# Nanobody design against a Methylacidiphilum tRNA deaminase

The target is the tRNA-specific adenosine deaminase of Methylacidiphilum, from a family of enzymes that convert adenosine to inosine in tRNA.

Target sequence: MKTDQLEVDNYFMGKALEQAIEAFEKGEVPIGAVIVRDQKILGMGRNRVEECCDVTAHAEIEAIRNAQLLLGDWRLTATTMYVTKEPCLMCYGAILLSRIARVVFGIEDPKKGIFQPRTFFFNGGKKLEITSGIRSEESLELMKRFFFALRNKKRELPLCDIEIS

Starting nanobody: QVQLVESGGGLVQAGGSLRLSCAASESILSFGEMGWFRQAPGPEREFVATITPRIPLPYYRNSVKGRFTISRDNAKNTVYLQMNNMKPEDTAVYYCAADPPLYRVEGYKYAYWGQGTQVTVSS

Predicted structure:
Amino acid sequence: MKTDQLEVDNYFMGKALEQAIEAFEKGEVPIGAVIVRDQKILGMGRNRVEECCDVTAHAEIEAIRNAQLLLGDWRLTATTMYVTKEPCLMCYGAILLSRIARVVFGIEDPKKGIFQPRTFFFNGGKKLEITSGIRSEESLELMKRFFFALRNKKRELPLCDIEIS
Amino acid sequence: QVQLVESGGGLVQAGGSLRLSCAASESILSFGEMGWFRQAPGPEREFVATITPRIPLPYYRNSVKGRFTISRDNAKNTVYLQMNNMKPEDTAVYYCAADPPLYRVEGYKYAYWGQGTQVTVSS
């Protein structure tokens, strides 16, 4: 069977998008992630910052924790993370520390240049492979819908409070 | 058992239009993605278009973008593929496919497939 990397990446980014949709439906910033090895999902996660009252409850962190629990090992060697939005500095750190080999993401963070991981190889560590822009239009659309709905709910809530009392 | 039933295939002249339907035997809200694949004479099915039924996010193969439109009707448990400006290279058997629930994903293959419907584009 002939399989190219783009087809595999598109498929598993779709799985990350399913997690992002769940986050959207739960009122969270719609970011999802899955961790894959040998074409099997080892862990998945979505944003839960509001749900858990925890600023670190990012999709990437949940996916890492779940993959580590499944494997019984903190090392996620030879794995690929698929995440709908470019990881922030915290999540890049967790990715590097867990020894994930490759990150594939959807929409870019315009601040990527500010947080370039230039110091993450201080002991001659293995280079992290990065692929960007996979199914980014879908990720962007979800983000746009989320923040538009959030603004509209905020405005409606003050009006309802005034009228009820 | 999930069943997917395609309809709407047939013969169409180049430049013409055709609409495929895929009816699911259960709520499509339980699937992560649904979509269409096609197989011309050859060994492999190729991706055509997918959609996420809960929040519709269409995704297209580049060669059909702008000509084909995927949509869904959750109340009817049906996904549609509107094919416009058809070309002879669109001739294939078109298959409807759907993802399993996330906890049942085993590899990168869609778990549920229809029987296929023939689409033939004459020049």
């Amino acid at each position: 069977m002939k399989t190219d990397q783009l087809e595999v990446d598109n498929y598993f980014m779709g799985k990350a998008l399913e997690q992002a949709i769940e986050a959207f439906e739960k009122g969270e910033v719609p970011i999802g992630a899955v961790i894959v090895r040998d074409q099997k999902i080892l862990g998945m996660g979505r944003n839960r910052v509001e749900e858990c009252c925890d600023v670190t409850a990012h999709a990437e962190i949940e996916a890492i924790r779940n993959a580590q629990l499944l494997l019984g090992d903190w090392r996620l060697t030879a794995t690929t993370m698929y995440v709908t939005k470019e990881p922030c500095l915290m999540c890049y750190g967790a990715i590097l520390l867990s020894r994930i080999a490759r990150v594939v993401f959807g929409i870019e963070d315009p601040k990527k240049g500010i947080f370039q991981p230039r110091t993450f190889f201080f002991n001659g560590g293995k280079k992290l492979e990065i692929t960007s822009g996979i199914r980014s239009e879908e990720s962007l659309e979800l983000m746009k819908r989320f923040f538009f709905a959030l603004r509209n709910k905020k405005r409606e809530l003050p009006l309802c409070d005034i009228e009820i009392s | 058992q999930v069943q997917l039933v395609e309809s709407g295939g047939g013969l169409v002249q180049a430049g013409g239009s055709l609409r495929l339907s895929c009816a699911a035997s259960e709520s499509i809200l339980s699937f992560g993605e649904m979509g269409w694949f096609r197989q011309a004479p050859g060994p492999e099915r190729e991706f055509v278009a997918t959609i996420t039924p809960r929040i519709p996010l269409p995704y297209y193969r580049n060669s059909v973008k702008g000509r084909f439109t995927i949509s869904r009707d959750n109340a009817k448990n049906t996904v549609y593929l509107q094919m416009n400006n058809m070309k002879p290279e669109d001739t294939a058997v078109y298959y409807c496919a759907a993802d399993p629930p996330l906890y049942r994903v085993e590899g990168y293959k869609y778990a549920y497939w229809g029987q296929g419907t023939q689409v033939t584009v004459s020049s």

The site is mostly helical and rich in glutamate. Target residues E7 to E25 and E137 to R145 supply most of the helical surface, joined by R135 and a loop and strand from D38 to M44. The binder's CDR2 lies around target I21 and E138, and its CDR3 around target Y11, K15 and Q39. Numbering is sequential along each chain and follows no antibody scheme.

Every structure and outcome here is computed, with no binding measurements behind it.

## Step 1: T52→V and L57→Y

The CDR2 edits T52→V and L57→Y give a far poorer predicted binder than the starting design. Both original residues rest against target I21, and L57 also meets E138, E141 and L142. The variant cannot be placed reliably. Tyrosine may be too large for this space, but the loss of threonine's hydroxyl could also matter.

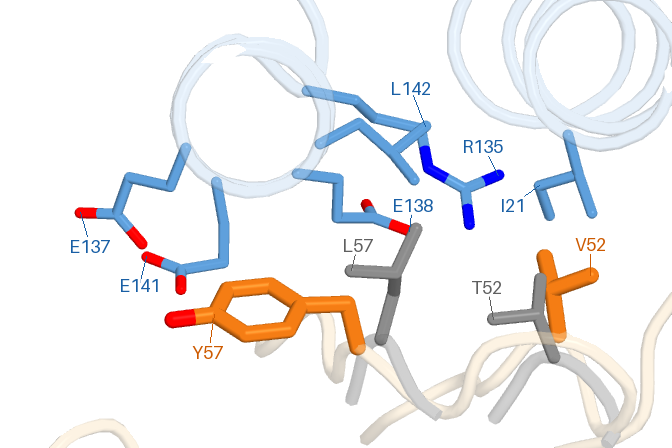
T52→V and L57→Y near target I21, E138, E141 and L142, with old side chains gray, new ones orange and target residues blue. Only one of the repeated predictions is pictured each time, with dashes for its possible hydrogen bonds; the discussion ignores those that don't recur across predictions.

## Step 2: L102→F and Y103→R

With L102→F and Y103→R in CDR3, the nanobody is far more likely to bind, by the model, and both edits carry forward. Binder L102 touches target K15, E18, Q19 and M44, whereas F102 keeps only Q19. Y103 has no steady partner, and R103 just grazes target I41. Elsewhere, the backbone of binder P100 gains a hydrogen bond to target K15, while binder R54 leaves target I21. The loop may sit better, or the added positive charge may suit this acidic site, but neither edit can be credited alone.

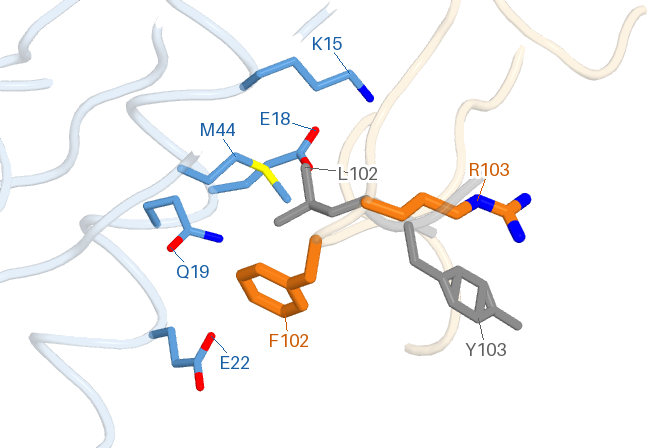
L102→F and Y103→R with target K15, E18, Q19, E22 and M44.

## Step 3: R54→Y and Y108→R

Combining R54→Y in CDR2 with Y108→R in CDR3 makes a far poorer predicted binder than the best design so far. Binder R54 forms a salt bridge with target E25, and Y108 lies against target E7, V8, Y11 and Q39. No dependable complex emerges, plausibly because a charge pair and an aromatic contact disappear together.

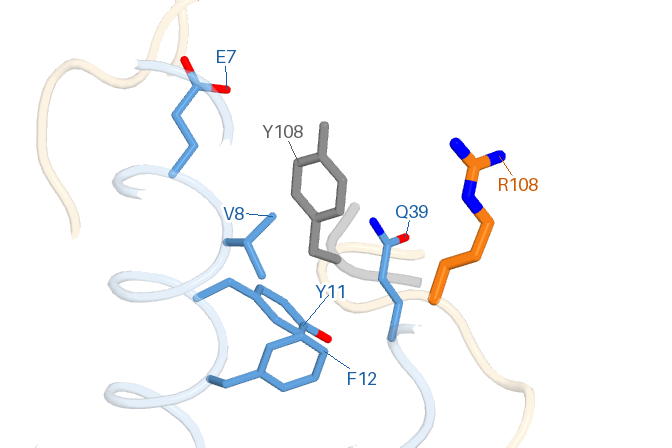
Y108→R, laid onto the earlier design's pose, with target E7, V8, Y11, F12 and Q39.

## Step 4: G32→I

By the model, G32→I in CDR1 leaves the nanobody much less likely to bind. The glycine only brushes target E18, and the variant's position is uncertain. There may be no room for a branched side chain, or the loop may need glycine's backbone freedom.

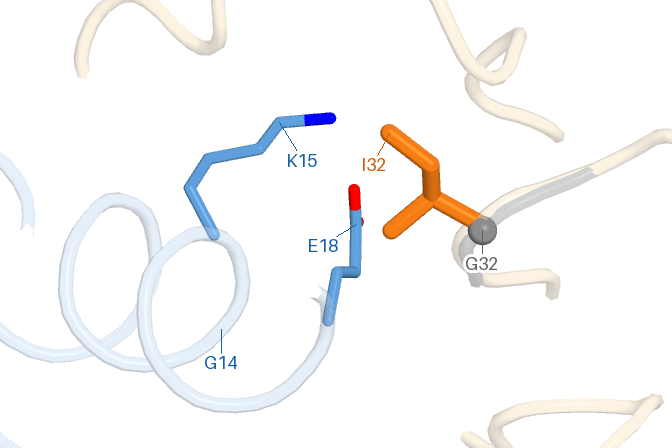
G32→I, overlaid on the earlier pose, beside target G14, K15 and E18.

## Step 5: R54→S and Y59→E

A much poorer predicted binder results from R54→S and Y59→E in CDR2. Binder R54 pairs with target E25, while Y59 hydrogen-bonds to target N10 and lies against R135 and E138. The new contacts cannot be read with confidence. Both edits make the loop more negative, which probably suits this acidic surface badly.

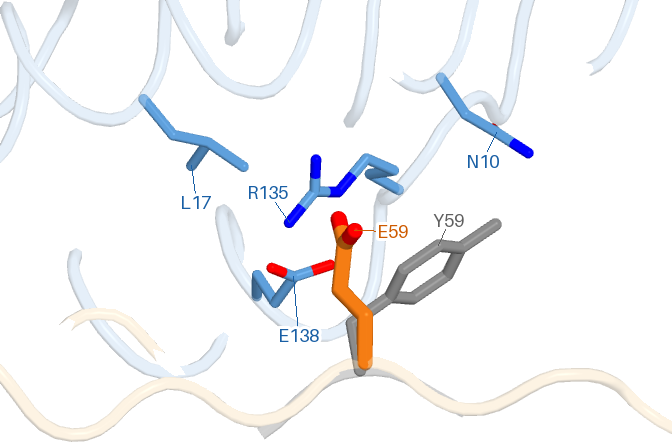
Y59→E, set on the earlier pose, with target N10, L17, R135 and E138.

## Step 6: E106→K and G107→D

The CDR3 pair E106→K and G107→D makes binding far less likely in the model. Binder E106 rests on target K40, whereas K106 only skims Q39, K40 and I41. The backbone-to-backbone hydrogen bond between binder G107 and target Q39 gives way to one from the D107 backbone to target Y11. Losing that pairing, or bringing two lysines together, could explain the drop.

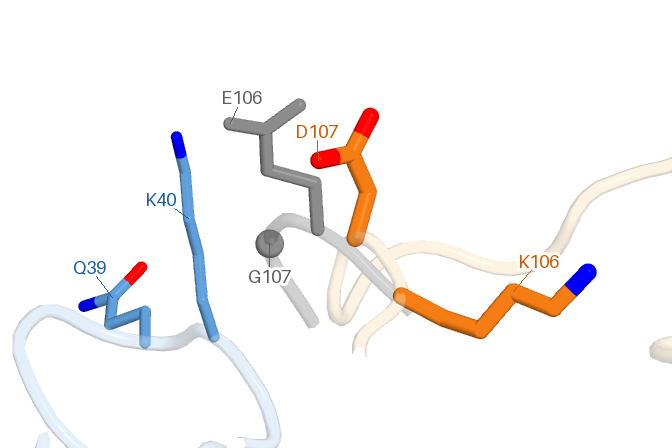
E106→K and G107→D beside target Q39 and K40.

## Step 7: E33→N and Y108→F

E33→N in CDR1, together with Y108→F, yields a poorer predicted binder. Binder E33 forms a salt bridge with target R135, despite lying near the acidic E18 and E138; N33 has only a faint contact with E18. Binder F108 keeps target V8, Y11 and Q39 and trades E7 for T3 and F12. Since the ring stays engaged, the lost salt bridge is a plausible cause, though it is not isolated.

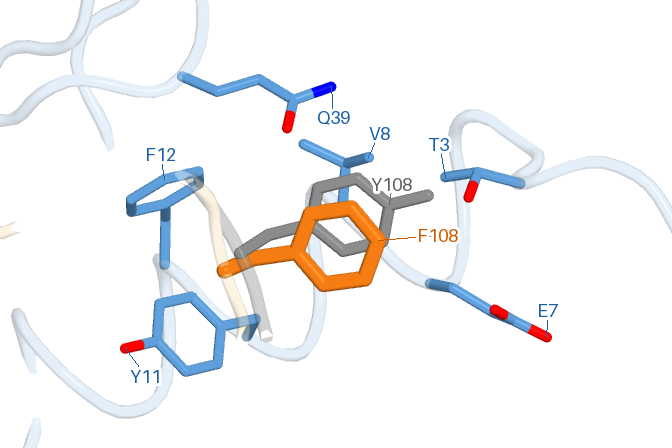
Y108→F among target T3, E7, V8, Y11, F12 and Q39.

## Step 8: Y59→E

On its own, Y59→E makes the design far less likely to bind, by the model. It removes the tyrosine that meets target N10, R135 and E138, and no trustworthy placement remains. This edit could therefore account for step 5 without any help from R54→S. Repulsion from target E138 may outweigh any attraction to R135.

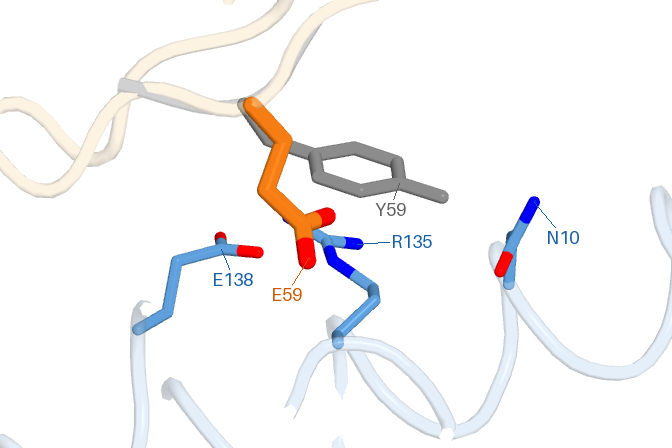
Y59→E, superimposed on the earlier pose, near target N10, R135 and E138.

## Step 9: L57→N and Y108→D

The design with L57→N and Y108→D is a far poorer predicted binder. Binder L57 covers nonpolar surface on target I21 and L142, as Y108 does on V8 and Y11. The variant's arrangement is unresolved, but small polar side chains would probably cover both patches poorly.

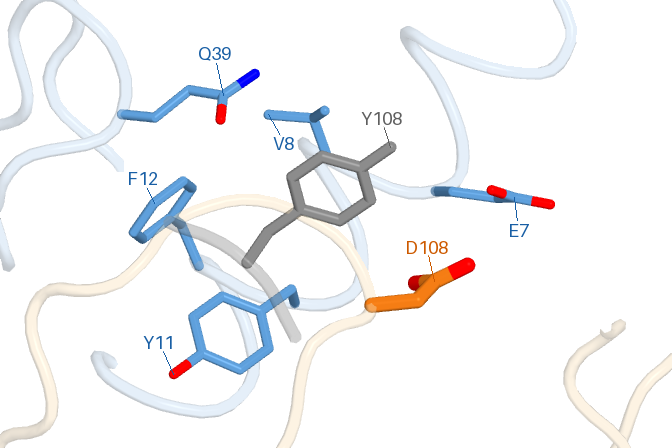
Y108→D, laid onto the earlier pose, with target E7, V8, Y11, F12 and Q39.

## Step 10: P56→G and E106→Y

P56→G in CDR2 and E106→Y in CDR3 lower the modelled likelihood of binding. Binder Y106 touches target K40 as the glutamate does. The backbone hydrogen bond to target R145 moves from binder P56 to I55, while I55 loses target F24 and L57 loses target I21. This suggests that proline holds CDR2 in shape, although the tyrosine may share the blame.

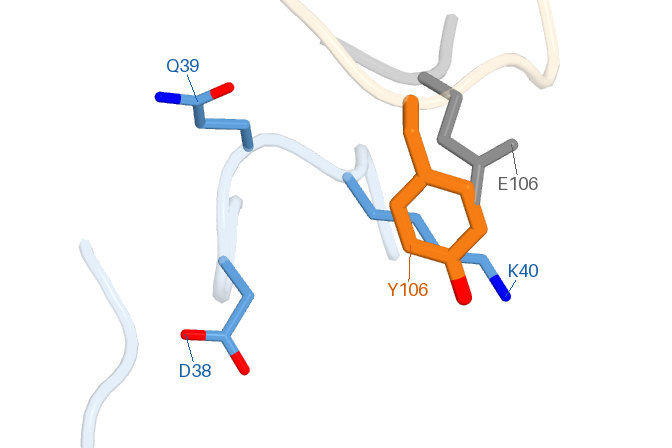
E106→Y next to target D38, Q39 and K40.

## Step 11: P58→T

P58→T in CDR2 produces a better predicted binder and is carried forward. Either residue makes only glancing contact with target E138, and binder E106 loses its contact with target K40. The contacts do not explain the gain.

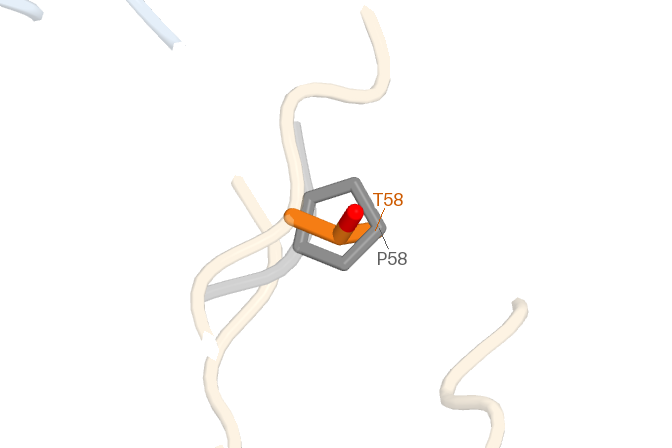
P58→T, with no target residue close enough to be drawn.

## Step 12: G32→P

After G32→P, the nanobody is less likely to bind, by the model, than the best design so far. Proline makes fuller contact with target E18 than glycine does, and binder E33 no longer sits near that like charge. However, binder P100 loses its backbone hydrogen bond to target K15. As with isoleucine, a side chain here may disturb the surrounding fit.

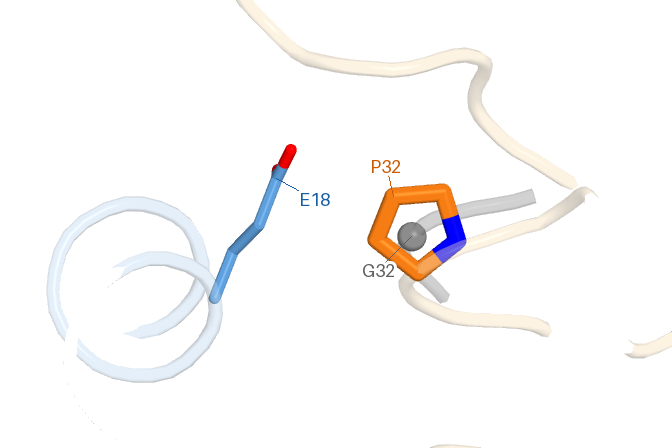
G32→P beside target E18.

## Step 13: Y59→R and Y110→F

Y59→R in CDR2 and Y110→F in CDR3 give a better predicted binder, and both are kept. Binder R59 gives up the hydrogen bond to target N10 but still lies along N10, R135 and E138. It adds a salt bridge to E138, at the price of approaching the positive R135. Binder F110 retains target Y11, R54 gains a salt bridge to target E18, and E33 is no longer near E18. A preference for positive over negative charge at binder position 59 would fit step 8, but F110 may contribute too.

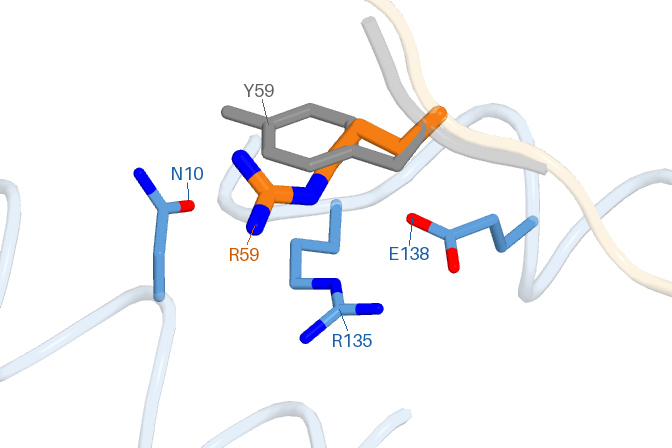
Y59→R with target N10, R135 and E138.

## Step 14: E33→M and F102→N

Modelled binding becomes far less likely with E33→M and F102→N. In the best design so far, binder E33 pairs with target R135, and F102 now sits against target I41 and M44. The variant has no clear placement. Methionine cannot form the salt bridge and asparagine is a poor match for a nonpolar patch, so either could be responsible.

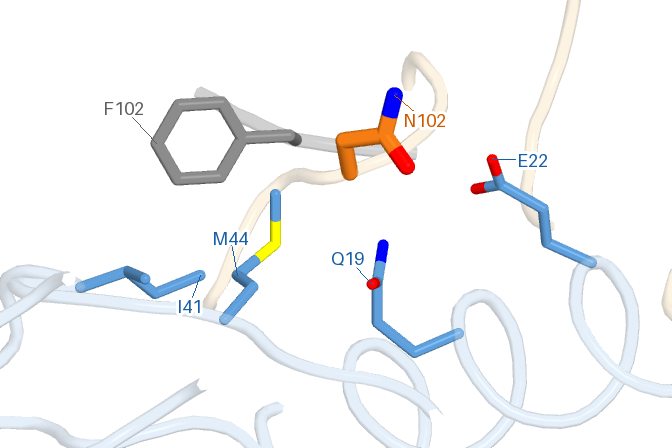
F102→N, overlaid on the earlier pose, with target Q19, E22, I41 and M44.

## Step 15: T52→A and V105→Y

Pairing T52→A in CDR2 with V105→Y in CDR3 gives a much poorer predicted binder. Binder T52 contacts target I21, while V105 lightly touches target Q39 and K40. The new complex is too uncertain to interpret. Alanine may leave a gap, or tyrosine may crowd CDR3.

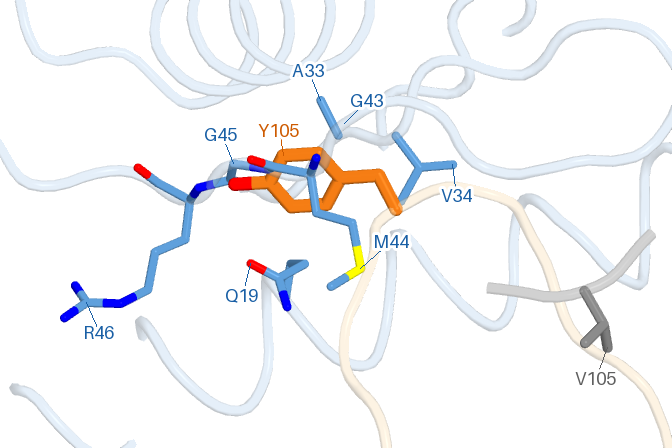
V105→Y, set on the earlier pose, near target Q19, V34, M44 and R46.

## Step 16: F102→L and K109→G

The CDR3 edits F102→L and K109→G leave the design about as likely to bind, by the model, and are not kept. Binder L102 loses target I41, keeps M44 and reaches K15, E18, Q19 and V34, with a backbone hydrogen bond to E18. The salt bridge from binder K109 to target E7 is replaced by a G109 backbone hydrogen bond to target Y11. Binder R54 and R59 lose their salt bridges to target E18 and E138, respectively. The gains and losses may cancel.

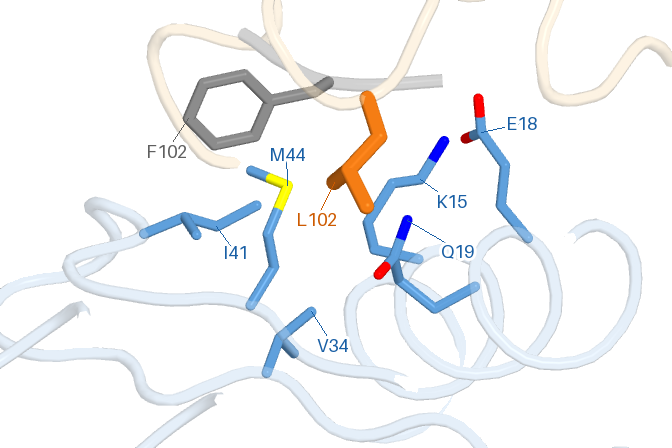
F102→L among target K15, E18, Q19, V34, I41 and M44.

## Step 17: T58→Y

T58→Y makes a roughly equivalent predicted binder, so threonine stays. Both side chains scarcely reach target E138. Binder E33 is no longer close to that like charge, while binder R54 loses a contact with target I21 that it has in the best design so far. Position 58 appears to have room for a large side chain without benefiting from it.

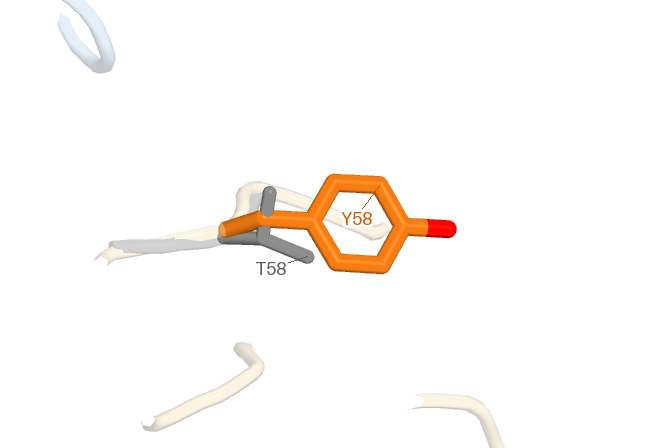
T58→Y, with no target residue near enough to show.

## Step 18: D99→Y

With D99→Y in CDR3, the nanobody is far less likely to bind, by the model. Binder D99 lies against target Y11, hydrogen-bonds to it and forms a salt bridge with target K15. The variant finds no convincing position. Tyrosine removes the charge and adds bulk where a short acid seems to fit closely.

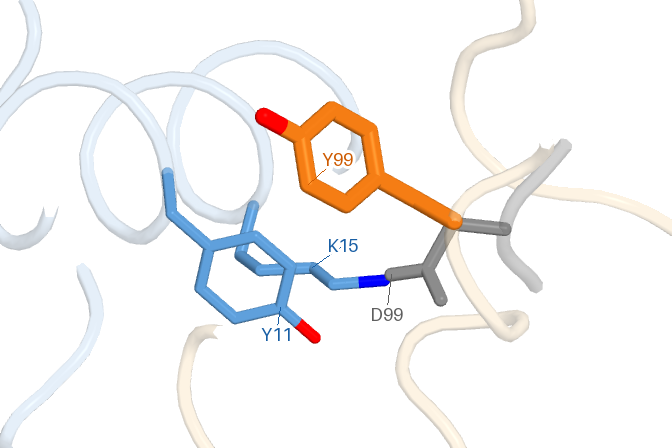
D99→Y, laid onto the earlier pose, beside target Y11 and K15.

## The final design

The best design overall comes from step 13 and carries P58→T, Y59→R, L102→F, Y103→R and Y110→F. It is a far better predicted binder than the start, and its interface is modelled with confidence.

Final sequence: QVQLVESGGGLVQAGGSLRLSCAASESILSFGEMGWFRQAPGPEREFVATITPRIPLTRYRNSVKGRFTISRDNAKNTVYLQMNNMKPEDTAVYYCAADPPFRRVEGYKFAYWGQGTQVTVSS

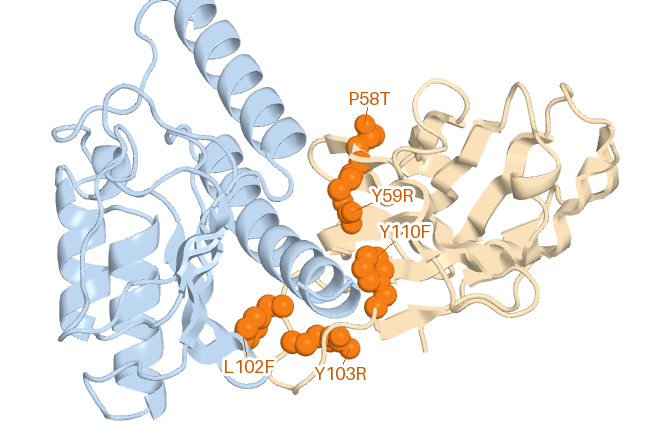
The whole final complex, with the target pale blue, the binder pale orange and side chains that differ from the start as orange spheres.

## What this target wants from a binder

In CDR2, the predictions favor compact, largely nonpolar contacts bordered by positive charge. Binder T52, I55 and L57 gather around target I21, together extending to F24 and L142, and the P56 backbone bonds to target R145. Binder R54 pairs with target E18 and E25, R59 with E138, and framework K65 with E137. Threonine is favored over proline at binder position 58, where tyrosine does about as well as threonine.

The favored designs place acids opposite the target's basic residues: binder E33 at R135 and D99 at K15. In CDR3, they keep aromatic rings at 108 and 110 against target Y11, which also hydrogen-bonds to binder D99 and R103. They have a hydrophobic residue at 102 near target M44, and glycine at 107 to pair with the backbone of target Q39. Many of these preferences rest on paired edits and remain inferences.

The clearest things to avoid, each predicted from a single edit, are glutamate at binder position 59, tyrosine in place of D99, and isoleucine or proline in place of G32. Paired edits also argue, less directly, against small polar residues at 57, 102 and 108 and against replacing P56 with glycine.